This page follows a minibinder of 88 residues against the phosphoribosylglycinamide synthetase N-terminal domain-containing protein from a Candidatus Poseidoniales archaeon. The target sequence, which may be one domain of the protein, is: MAGMTVLVVGGGGREHALCLGLASSKSVGEIHCAPGNAGTAEIATNHSFSQVSDLVHLAFQLQVDFVVAGPEAPLCEGSV
The starting binder is: PPKRRRIRMKIILGDDSGNIFVVEIEFVSVDGPATRTLTLSDGRTFTVTVPFLEDTNRVIPVFIFEDEDDSDLTLNLFNEIEIEEELQ

Every structure here is modelled, and whether a change strengthens, weakens or preserves binding is likewise a computed judgement, not a measurement. The site on the target combines a helix face (Arg14, Leu18, Gly21, Leu22), a second helix end (Val56, His57, Ala59, Phe60) and a strand running from Phe66 to Ala69, with loops around them. In the starting model, the binder's strand 5 lies along that target strand: Pro61, Phe63 and Phe65 pair with it through their backbones, while Arg58 and Ile60 reach the target's Phe60. Each trial is compared with the current lead, the best design so far.

Trial 1 places proline at Phe52, phenylalanine at Leu53 and proline at Leu77. For this binder, the three changes together are predicted to hinder binding, by a large margin, and the starting design stays the current lead. Before the change, strand 4 sets Leu53 against the target's Phe60 and Phe52 lightly against Val80, while Leu77 in a loop rests on Gly21. The variant has no dependable modelled pose, so its new contacts can't be read. One likely factor is that proline fits poorly inside a strand, as at position 52.

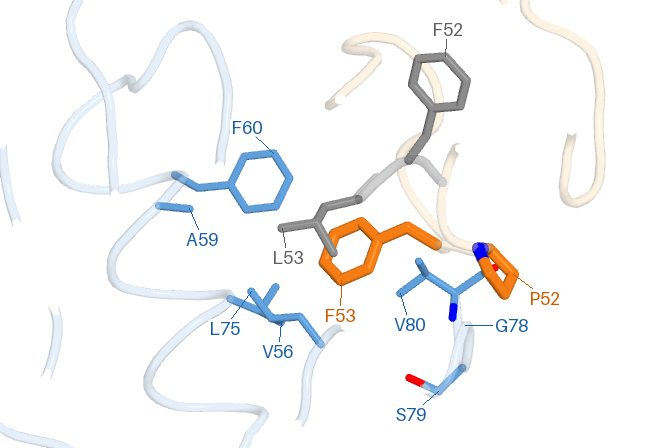
Phenylalanine in place of Leu53 and proline in place of Phe52, with old side chains gray, new ones orange and the target's Val56, Ala59, Phe60, Leu75, Gly78, Ser79 and Val80 blue. In every panel, a dashed line is a polar contact in that particular model; the text counts only contacts that most of the models share.

Trial 2 puts valine in place of Arg58, on strand 5, and lysine in place of Ile83, on strand 6. As a result of this pair, predicted affinity toward the target is lost, heavily, and the current lead stays. Arg58 lies against the target's Phe60 and Gln63, and its side chain hydrogen-bonds to the backbone of Val64; Ile83 sits on Phe66. The model can't place the variant reliably. Valine can't make arginine's side-chain hydrogen bond, which probably contributes.

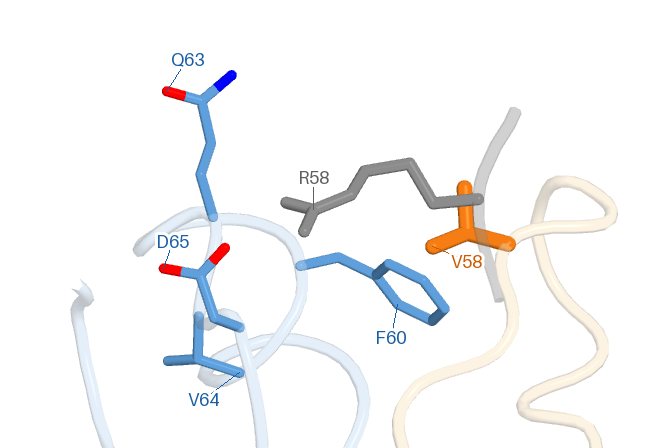
Valine in place of Arg58, near the target's Phe60, Gln63, Val64 and Asp65.

Trial 3 puts phenylalanine in place of Pro51, on strand 4, and alanine in place of Asp70, on helix 1. In simulations of the complex, this variant is predicted to bind more favorably than the current lead, and it takes over that role. Neither original residue holds a steady contact with the target. Phe51 now grazes the target's Leu75, and Ala70 still touches nothing steadily. Contacts this thin don't explain the gain.

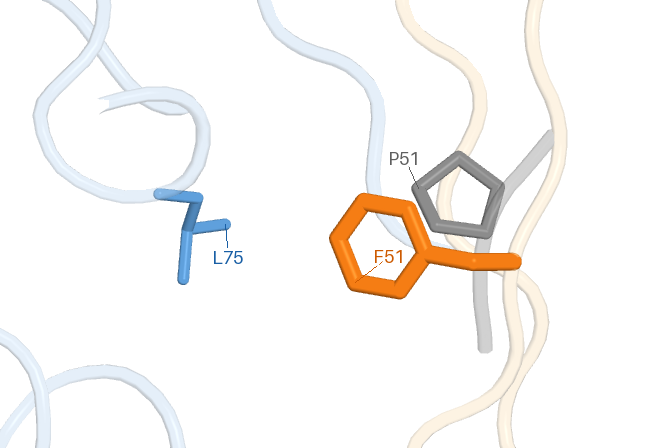
Phenylalanine in place of Pro51, near the target's Leu75.

Trial 4 makes four changes: histidine in place of Asp55, lysine in place of Ile60, aspartate in place of Pro61 and tyrosine in place of Phe78. The binder ends up binding far worse in the prediction, so the current lead stays. Ile60 and Pro61 are on strand 5, where Ile60 packs among the target's Ala59, Phe60, Val64 and Phe66, and Pro61 meets Phe66 and pairs with Val67. Asp55 leans on Phe60 from a loop; Phe78, on strand 6, covers Leu22. No trustworthy pose emerges for the variant. Charged side chains at 60 and 61 are probably a poor match for this oily surface.

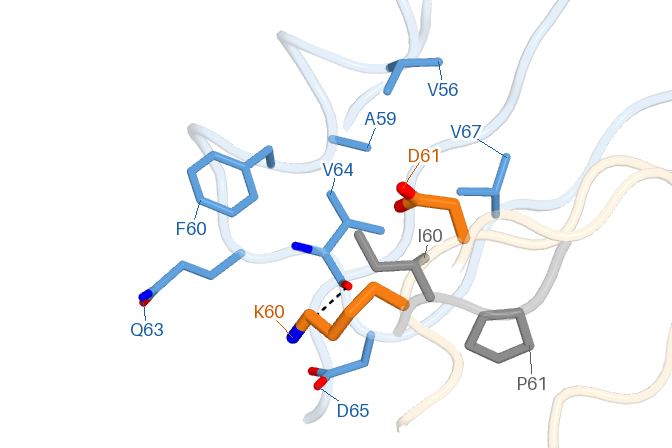
Lysine in place of Ile60 and aspartate in place of Pro61, near the target's Val56, Ala59, Phe60, Gln63, Val64, Asp65 and Val67.

Trial 5 puts valine in place of Glu54 and tyrosine in place of Asp55, Phe63 and Phe65. For this variant, the interface with the target is predicted to bind worse, and the current lead is kept. In the loop, Val54 and Tyr55 touch the target's Phe60 much as their predecessors do. On strand 5, both tyrosines keep pairing with the target strand, but Tyr63 trades Phe66 for Val68. Tyr65 gains contacts with Arg14, Leu18 and Gly70 and a hydrogen bond to Glu15. The pose shifts, and Ile83 loses Phe66. The new contacts at 65 perhaps don't repay the lost packing on Phe66.

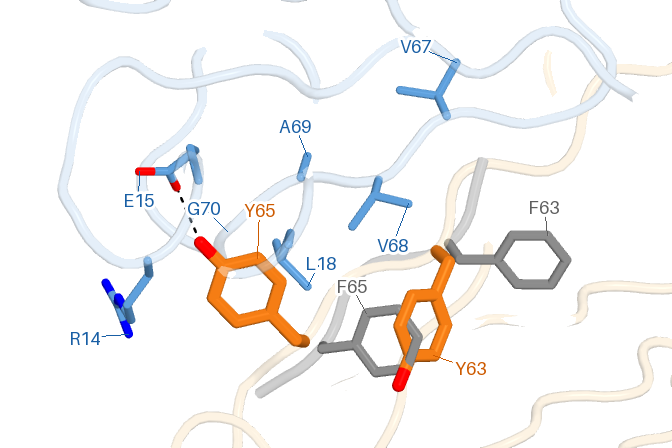
Tyrosine in place of Phe65 and of Phe63, near the target's Arg14, Glu15, Leu18, Val67, Val68, Ala69 and Gly70.

Trial 6 puts glycine in place of Leu53, valine in place of Ile60 and proline in place of Asn79. With these in place, the target is engaged better than by the current lead, according to the prediction, and the variant becomes the new lead. Leu53 packs on the target's Val56 and Phe60; Gly53 only brushes Phe60. Val60 keeps Phe60 and Val64 but gives up Ala59 and Phe66. On strand 6, Pro79 exchanges a backbone hydrogen bond to Ser25 for packing on Phe66. The pose shifts, and Phe51 now packs on Phe60. Smaller residues at 53 and 60 may make room for that ring.

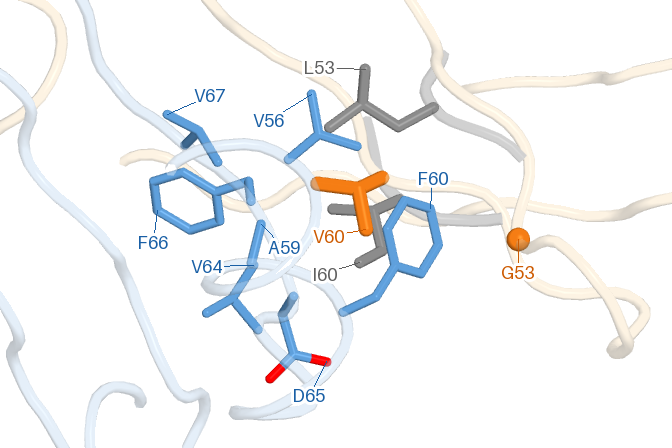
Valine in place of Ile60 and glycine in place of Leu53, near the target's Val56, Ala59, Phe60, Val64, Asp65, Phe66 and Val67.

Trial 7 puts valine in place of Ile64, phenylalanine in place of Leu75 and alanine in place of Leu77. For this binder, the combination is predicted to hinder binding, and the current lead stays. Val64, on strand 5, keeps the target's Cys76 but loses Pro71. In the loop, Phe75 leaves Gly21 for Phe66 and Val68, with a backbone hydrogen bond to Ser25. Ala77 gives up Leu77's packing on Phe66 and hardly meets Ser27. Alanine is probably too short to fill leucine's place.

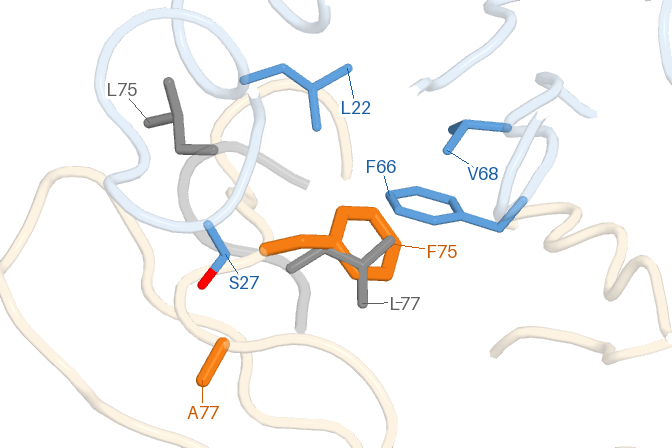
Phenylalanine in place of Leu75 and alanine in place of Leu77, near the target's Leu22, Ser27, Phe66 and Val68.

Trial 8 puts tyrosine in place of Phe52, aspartate in place of Glu66 and tyrosine in place of Phe78. As a result, predicted affinity is neither gained nor lost, and the current lead is retained. Tyr52 grazes the target's Phe60 as Phe52 does. Asp66, in a loop, has only a light touch on Pro71, where Glu66 packs. Tyr78 keeps Met4 and drops Ser27. Elsewhere Arg58 gains a hydrogen bond to the backbone of Gln63, while Phe65 loses its contacts with Arg14 and Val68. Gains and losses seem to offset.

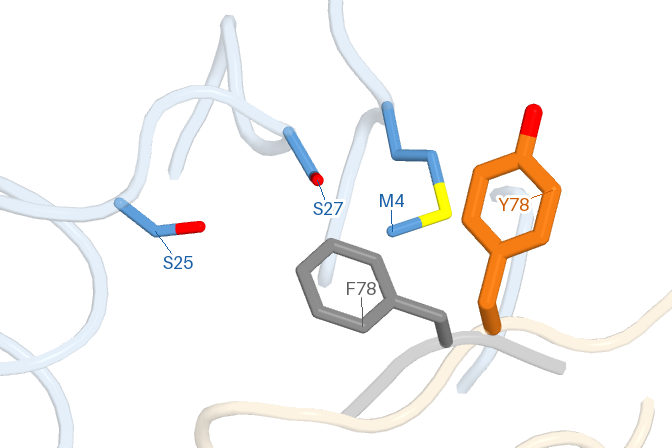
Tyrosine in place of Phe78, near the target's Met4, Ser25 and Ser27.

Trial 9 puts glycine in place of Pro33, lysine in place of Arg58 and leucine in place of Phe78. In simulations of the complex, this variant is predicted to bind less favorably than the current lead, which stays. Residue 33, on strand 3, has no steady contact either way. Arg58 packs on the target's Phe60 and Gln63; Lys58 only skims Phe60. Leu78 keeps Met4 and swaps Ser27 for Asp65. Lysine retains the positive charge, so arginine's broader end group may be what matters at 58.

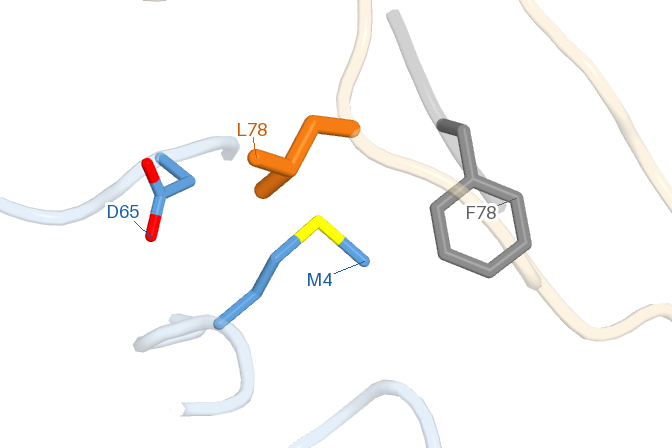
Leucine in place of Phe78, near the target's Met4 and Asp65.

Trial 10 makes four changes: lysine in place of Arg58, tyrosine in place of Phe63, leucine in place of Phe65 and methionine in place of Glu66. The binder ends up binding much worse in the prediction, and the current lead stays. Phe63 packs on the target's Phe66 and pairs with Val67 and Ala69; Phe65 covers Val68 and pairs with Ala69, with a further backbone hydrogen bond to Arg14. Glu66 rests on Pro71. The variant's pose is too uncertain to read. Tyrosine's polar hydroxyl may suit the greasy Phe66 poorly, but no single change can be blamed.

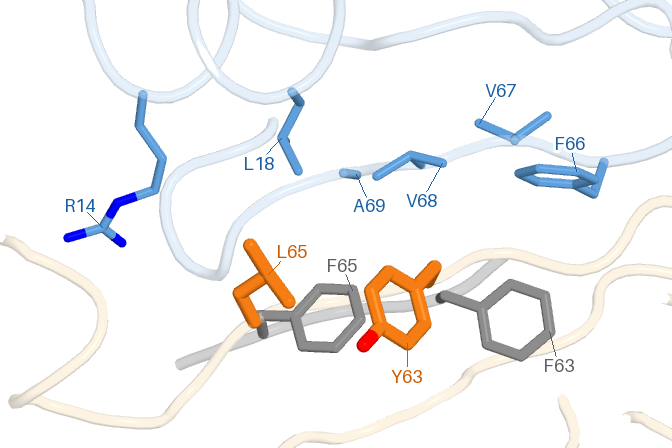
Leucine in place of Phe65 and tyrosine in place of Phe63, near the target's Arg14, Leu18, Phe66, Val67, Val68 and Ala69.

Trial 11 puts isoleucine in place of Val23, lysine in place of Glu66, arginine in place of Phe78 and leucine in place of Glu84. For this variant, the interface with the target is predicted to bind better, and it becomes the current lead. Residues 23 and 84, on strands 2 and 6, stay clear of the target. Lys66 touches Pro71 more lightly than Glu66. Phe78 packs on Met4 and Ser27, whereas Arg78 hydrogen-bonds to Ser27. Pro61 also gains Asp65, and Leu75 gains Leu22. A polar partner for Ser27 may help, though the four changes aren't separated.

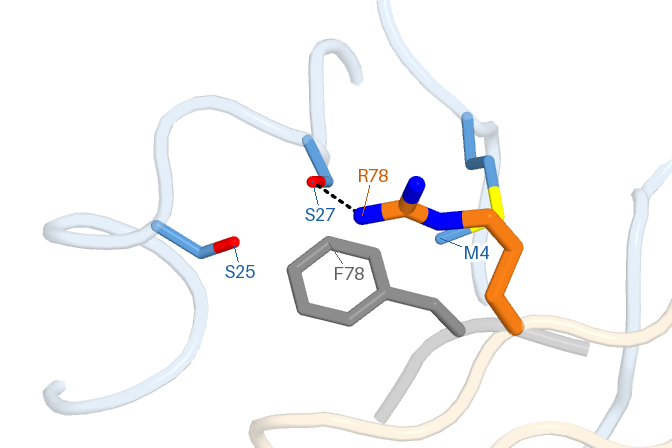
Arginine in place of Phe78, near the target's Met4, Ser25 and Ser27.

Trial 12 puts isoleucine in place of Pro61, leucine in place of Phe63, glutamate in place of Asp67 and tyrosine in place of Arg78. With these in place, the target is engaged far worse than by the current lead in the prediction, so that lead stays. Ile61 and Leu63 keep their pairing and their packing on the target's Phe66, but Ile61 loses Asp65. On helix 1, Glu67 turns from a light touch on Arg14 to Pro71. Tyr78 has no steady contact. The pose shifts, and losing the hydrogen bond to Ser27 may be part of the cost.

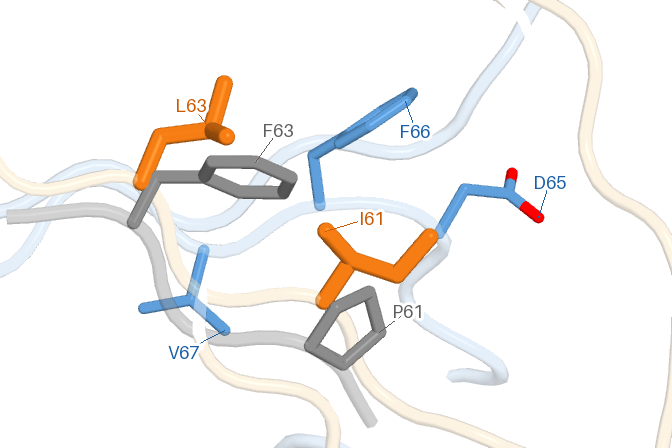
Leucine in place of Phe63 and isoleucine in place of Pro61, near the target's Asp65, Phe66 and Val67.

Trial 13 puts lysine in place of Asp16, valine in place of Pro33 and arginine in place of Gly53. For this binder, the set is predicted to help binding, and the variant is carried forward as the current lead. Residue 16, in a loop, is away from the target before and after, and Val33 just reaches Val80. On strand 4, Gly53 merely brushes the target's Phe60, while Arg53 packs on it, and Arg58 now does too. Restoring a side chain beside Phe60 is a plausible source of the gain.

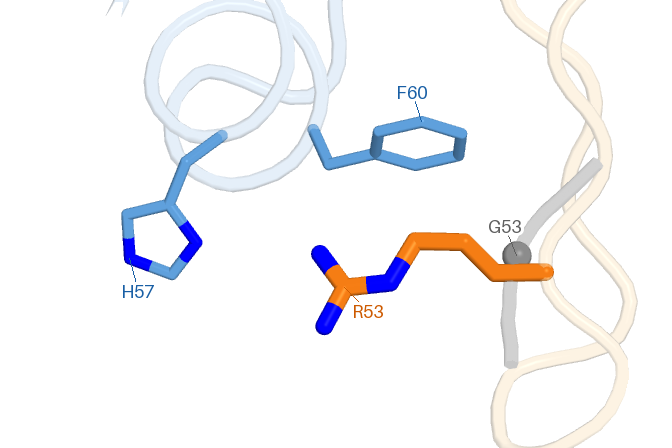
Arginine in place of Gly53, near the target's His57 and Phe60.

Trial 14 puts alanine in place of Val62, asparagine in place of Asp67 and methionine in place of Leu75. As a result, predicted affinity drops sharply, and the current lead stays. Ala62, on strand 5, still packs on the target's Val67. Asp67 forms a salt bridge with Arg14, but Asn67 has no steady contact. Met75 loses both Gly21 and the backbone hydrogen bond to Ser25. The pose shifts, and Glu68 picks up a salt bridge with Arg14. Neutral asparagine can't form one, which probably contributes to the loss.

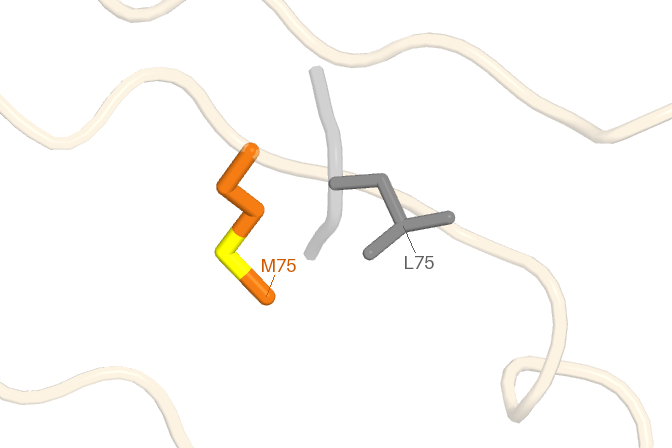
Methionine in place of Leu75, with no target residue close enough to be drawn.

Trial 15 puts tyrosine in place of Phe52, aspartate in place of Arg53, proline in place of Glu54 and isoleucine in place of Thr74. In simulations of the complex, this variant is predicted to bind about as favorably as the current lead, which is kept. Tyr52 grazes the target's Phe60 as before, Asp53 still packs on it, and residue 54 touches nothing steadily. On helix 1, Ile74 keeps Val68 and adds Leu18 and Leu22. Those extra oily contacts bring no clear predicted gain, and the contacts don't say why.

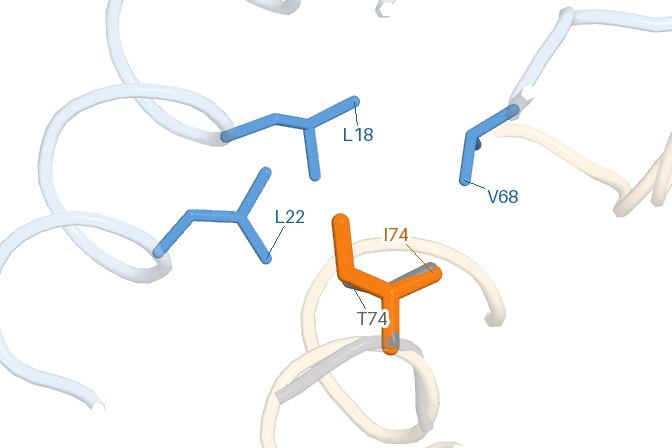
Isoleucine in place of Thr74, near the target's Leu18, Leu22 and Val68.

Trial 16 puts lysine in place of Phe63 and alanine in place of Lys66. The binder ends up binding far worse in the prediction, and the current lead stays. Phe63 packs on the target's Phe66 and pairs with Val67 and Ala69; Lys66 lightly touches Pro71. The model offers no pose firm enough to show what replaces these contacts. A charged lysine is likely a bad neighbor for Phe66.

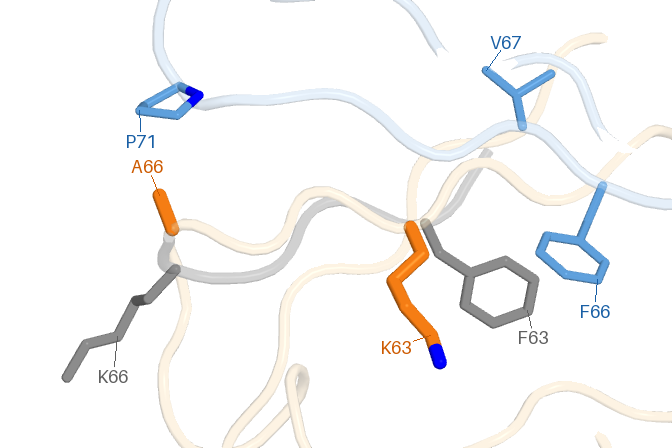
Lysine in place of Phe63 and alanine in place of Lys66, near the target's Phe66, Val67 and Pro71.

Trial 17 puts leucine in place of Thr49, asparagine in place of Phe51, lysine in place of Phe63 and serine in place of Ile64. For this variant, the interface with the target is predicted to bind far worse, and the current lead stays. On strand 4, Thr49 brushes the target's Glu77 and Phe51 packs on Val56 and Phe60. On strand 5, Phe63 covers Phe66 and Ile64 covers Pro71. The variant's placement is unreliable. Three oily side chains give way to polar or charged ones, a probable mismatch with this surface.

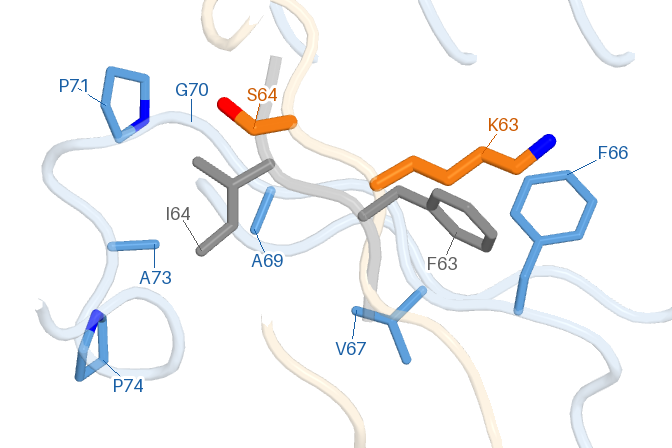
Lysine in place of Phe63 and serine in place of Ile64, near the target's Phe66, Val67, Ala69, Gly70, Pro71, Ala73 and Pro74.

Trial 18 puts leucine in place of Phe51, isoleucine in place of Val60 and isoleucine in place of Pro79. With these in place, the target is engaged worse than by the current lead in the prediction, and that lead stays. Leu51 keeps the target's Phe60 but loses Val56. Ile60 holds all of Val60's contacts and adds Phe66, and Ile79 packs on Phe66 as Pro79 does. Pro61 loses Asp65. Leucine's smaller side chain at 51 may cover less of the helix end.

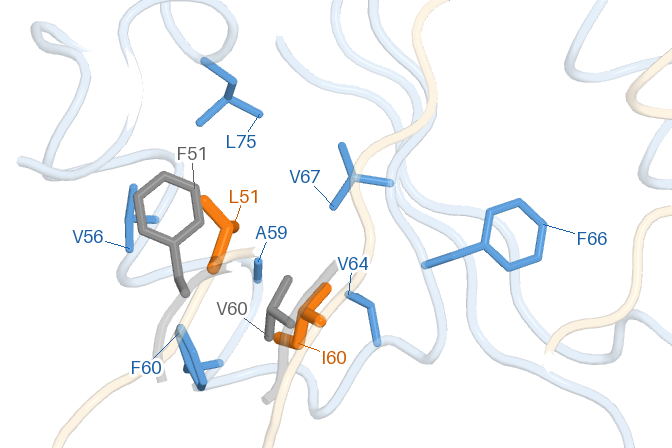
Isoleucine in place of Val60 and leucine in place of Phe51, near the target's Val56, Ala59, Phe60, Val64, Phe66, Val67 and Leu75.

Trial 19 puts tryptophan in place of Arg53, leucine in place of Phe63 and tryptophan in place of Pro79. For this binder, the combination is predicted to hinder binding strongly, and the current lead stays. Trp53 packs on the target's Leu55, Val56, Ala59, Phe60 and Val67, far more than Arg53 does. Leu63 keeps its pairing but loses Phe66; Trp79 still packs there. The pose shifts, and Phe51 gives up both Val56 and Phe60. The bulky Trp53 may be crowding Phe51 out.

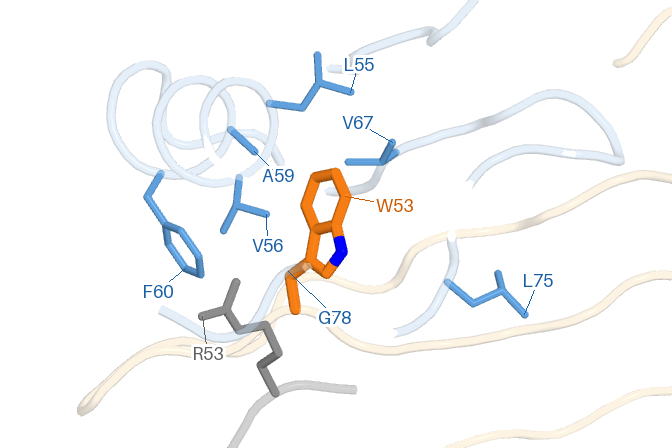
Tryptophan in place of Arg53, near the target's Leu55, Val56, Ala59, Phe60, Val67, Leu75 and Gly78.

The best design overall is the variant from trial 13, predicted to bind far better than the starting binder, with a confidently modelled interface. Its sequence is: PPKRRRIRMKIILGDKSGNIFVIEIEFVSVDGVATRTLTLSDGRTFTVTVFFREDTNRVVPVFIFKDEDASDLTLNLRPEIEILEELQ

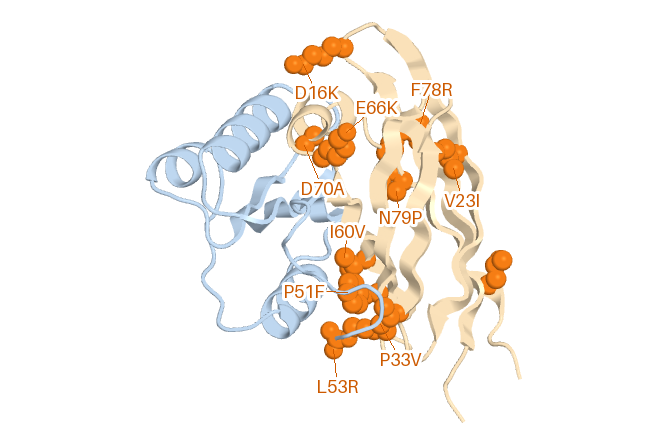
The whole final complex, with the target pale blue, the binder pale orange and the side chains that differ from the start shown as orange spheres.

What the predictions favor, then, is an oily strand 5 paired with the target's strand and framed by a few well-placed polar groups. Most trials combine changes, so these lessons are leanings, not proofs. Position 63 favors phenylalanine against the target's Phe66: tyrosine, leucine and lysine all appear only in losing combinations. Phe65 likewise has no successful replacement among tyrosine and leucine. Position 60 wants a compact oily residue; valine arrives in a winning set, and lysine falls in a heavily losing one. Pro61 is best left alone, since aspartate and isoleucine both accompany large losses.

Around the target's Phe60, Phe51 is favored over leucine or asparagine, and Arg58 over valine or lysine. Position 53 is more tolerant: glycine and arginine both come in with gains, and aspartate in a neutral set, but phenylalanine and tryptophan accompany large losses, tryptophan despite its many contacts. At the other end, Asp67 suits the positive Arg14, and both asparagine and glutamate there coincide with large losses. Arg78 is a reasonable partner for Ser27. Leu75 and Leu77 also look worth keeping, as every set that replaces them loses. The things to avoid are charge against Phe66, proline within strand 4 at position 52, and bulk added merely to collect contacts.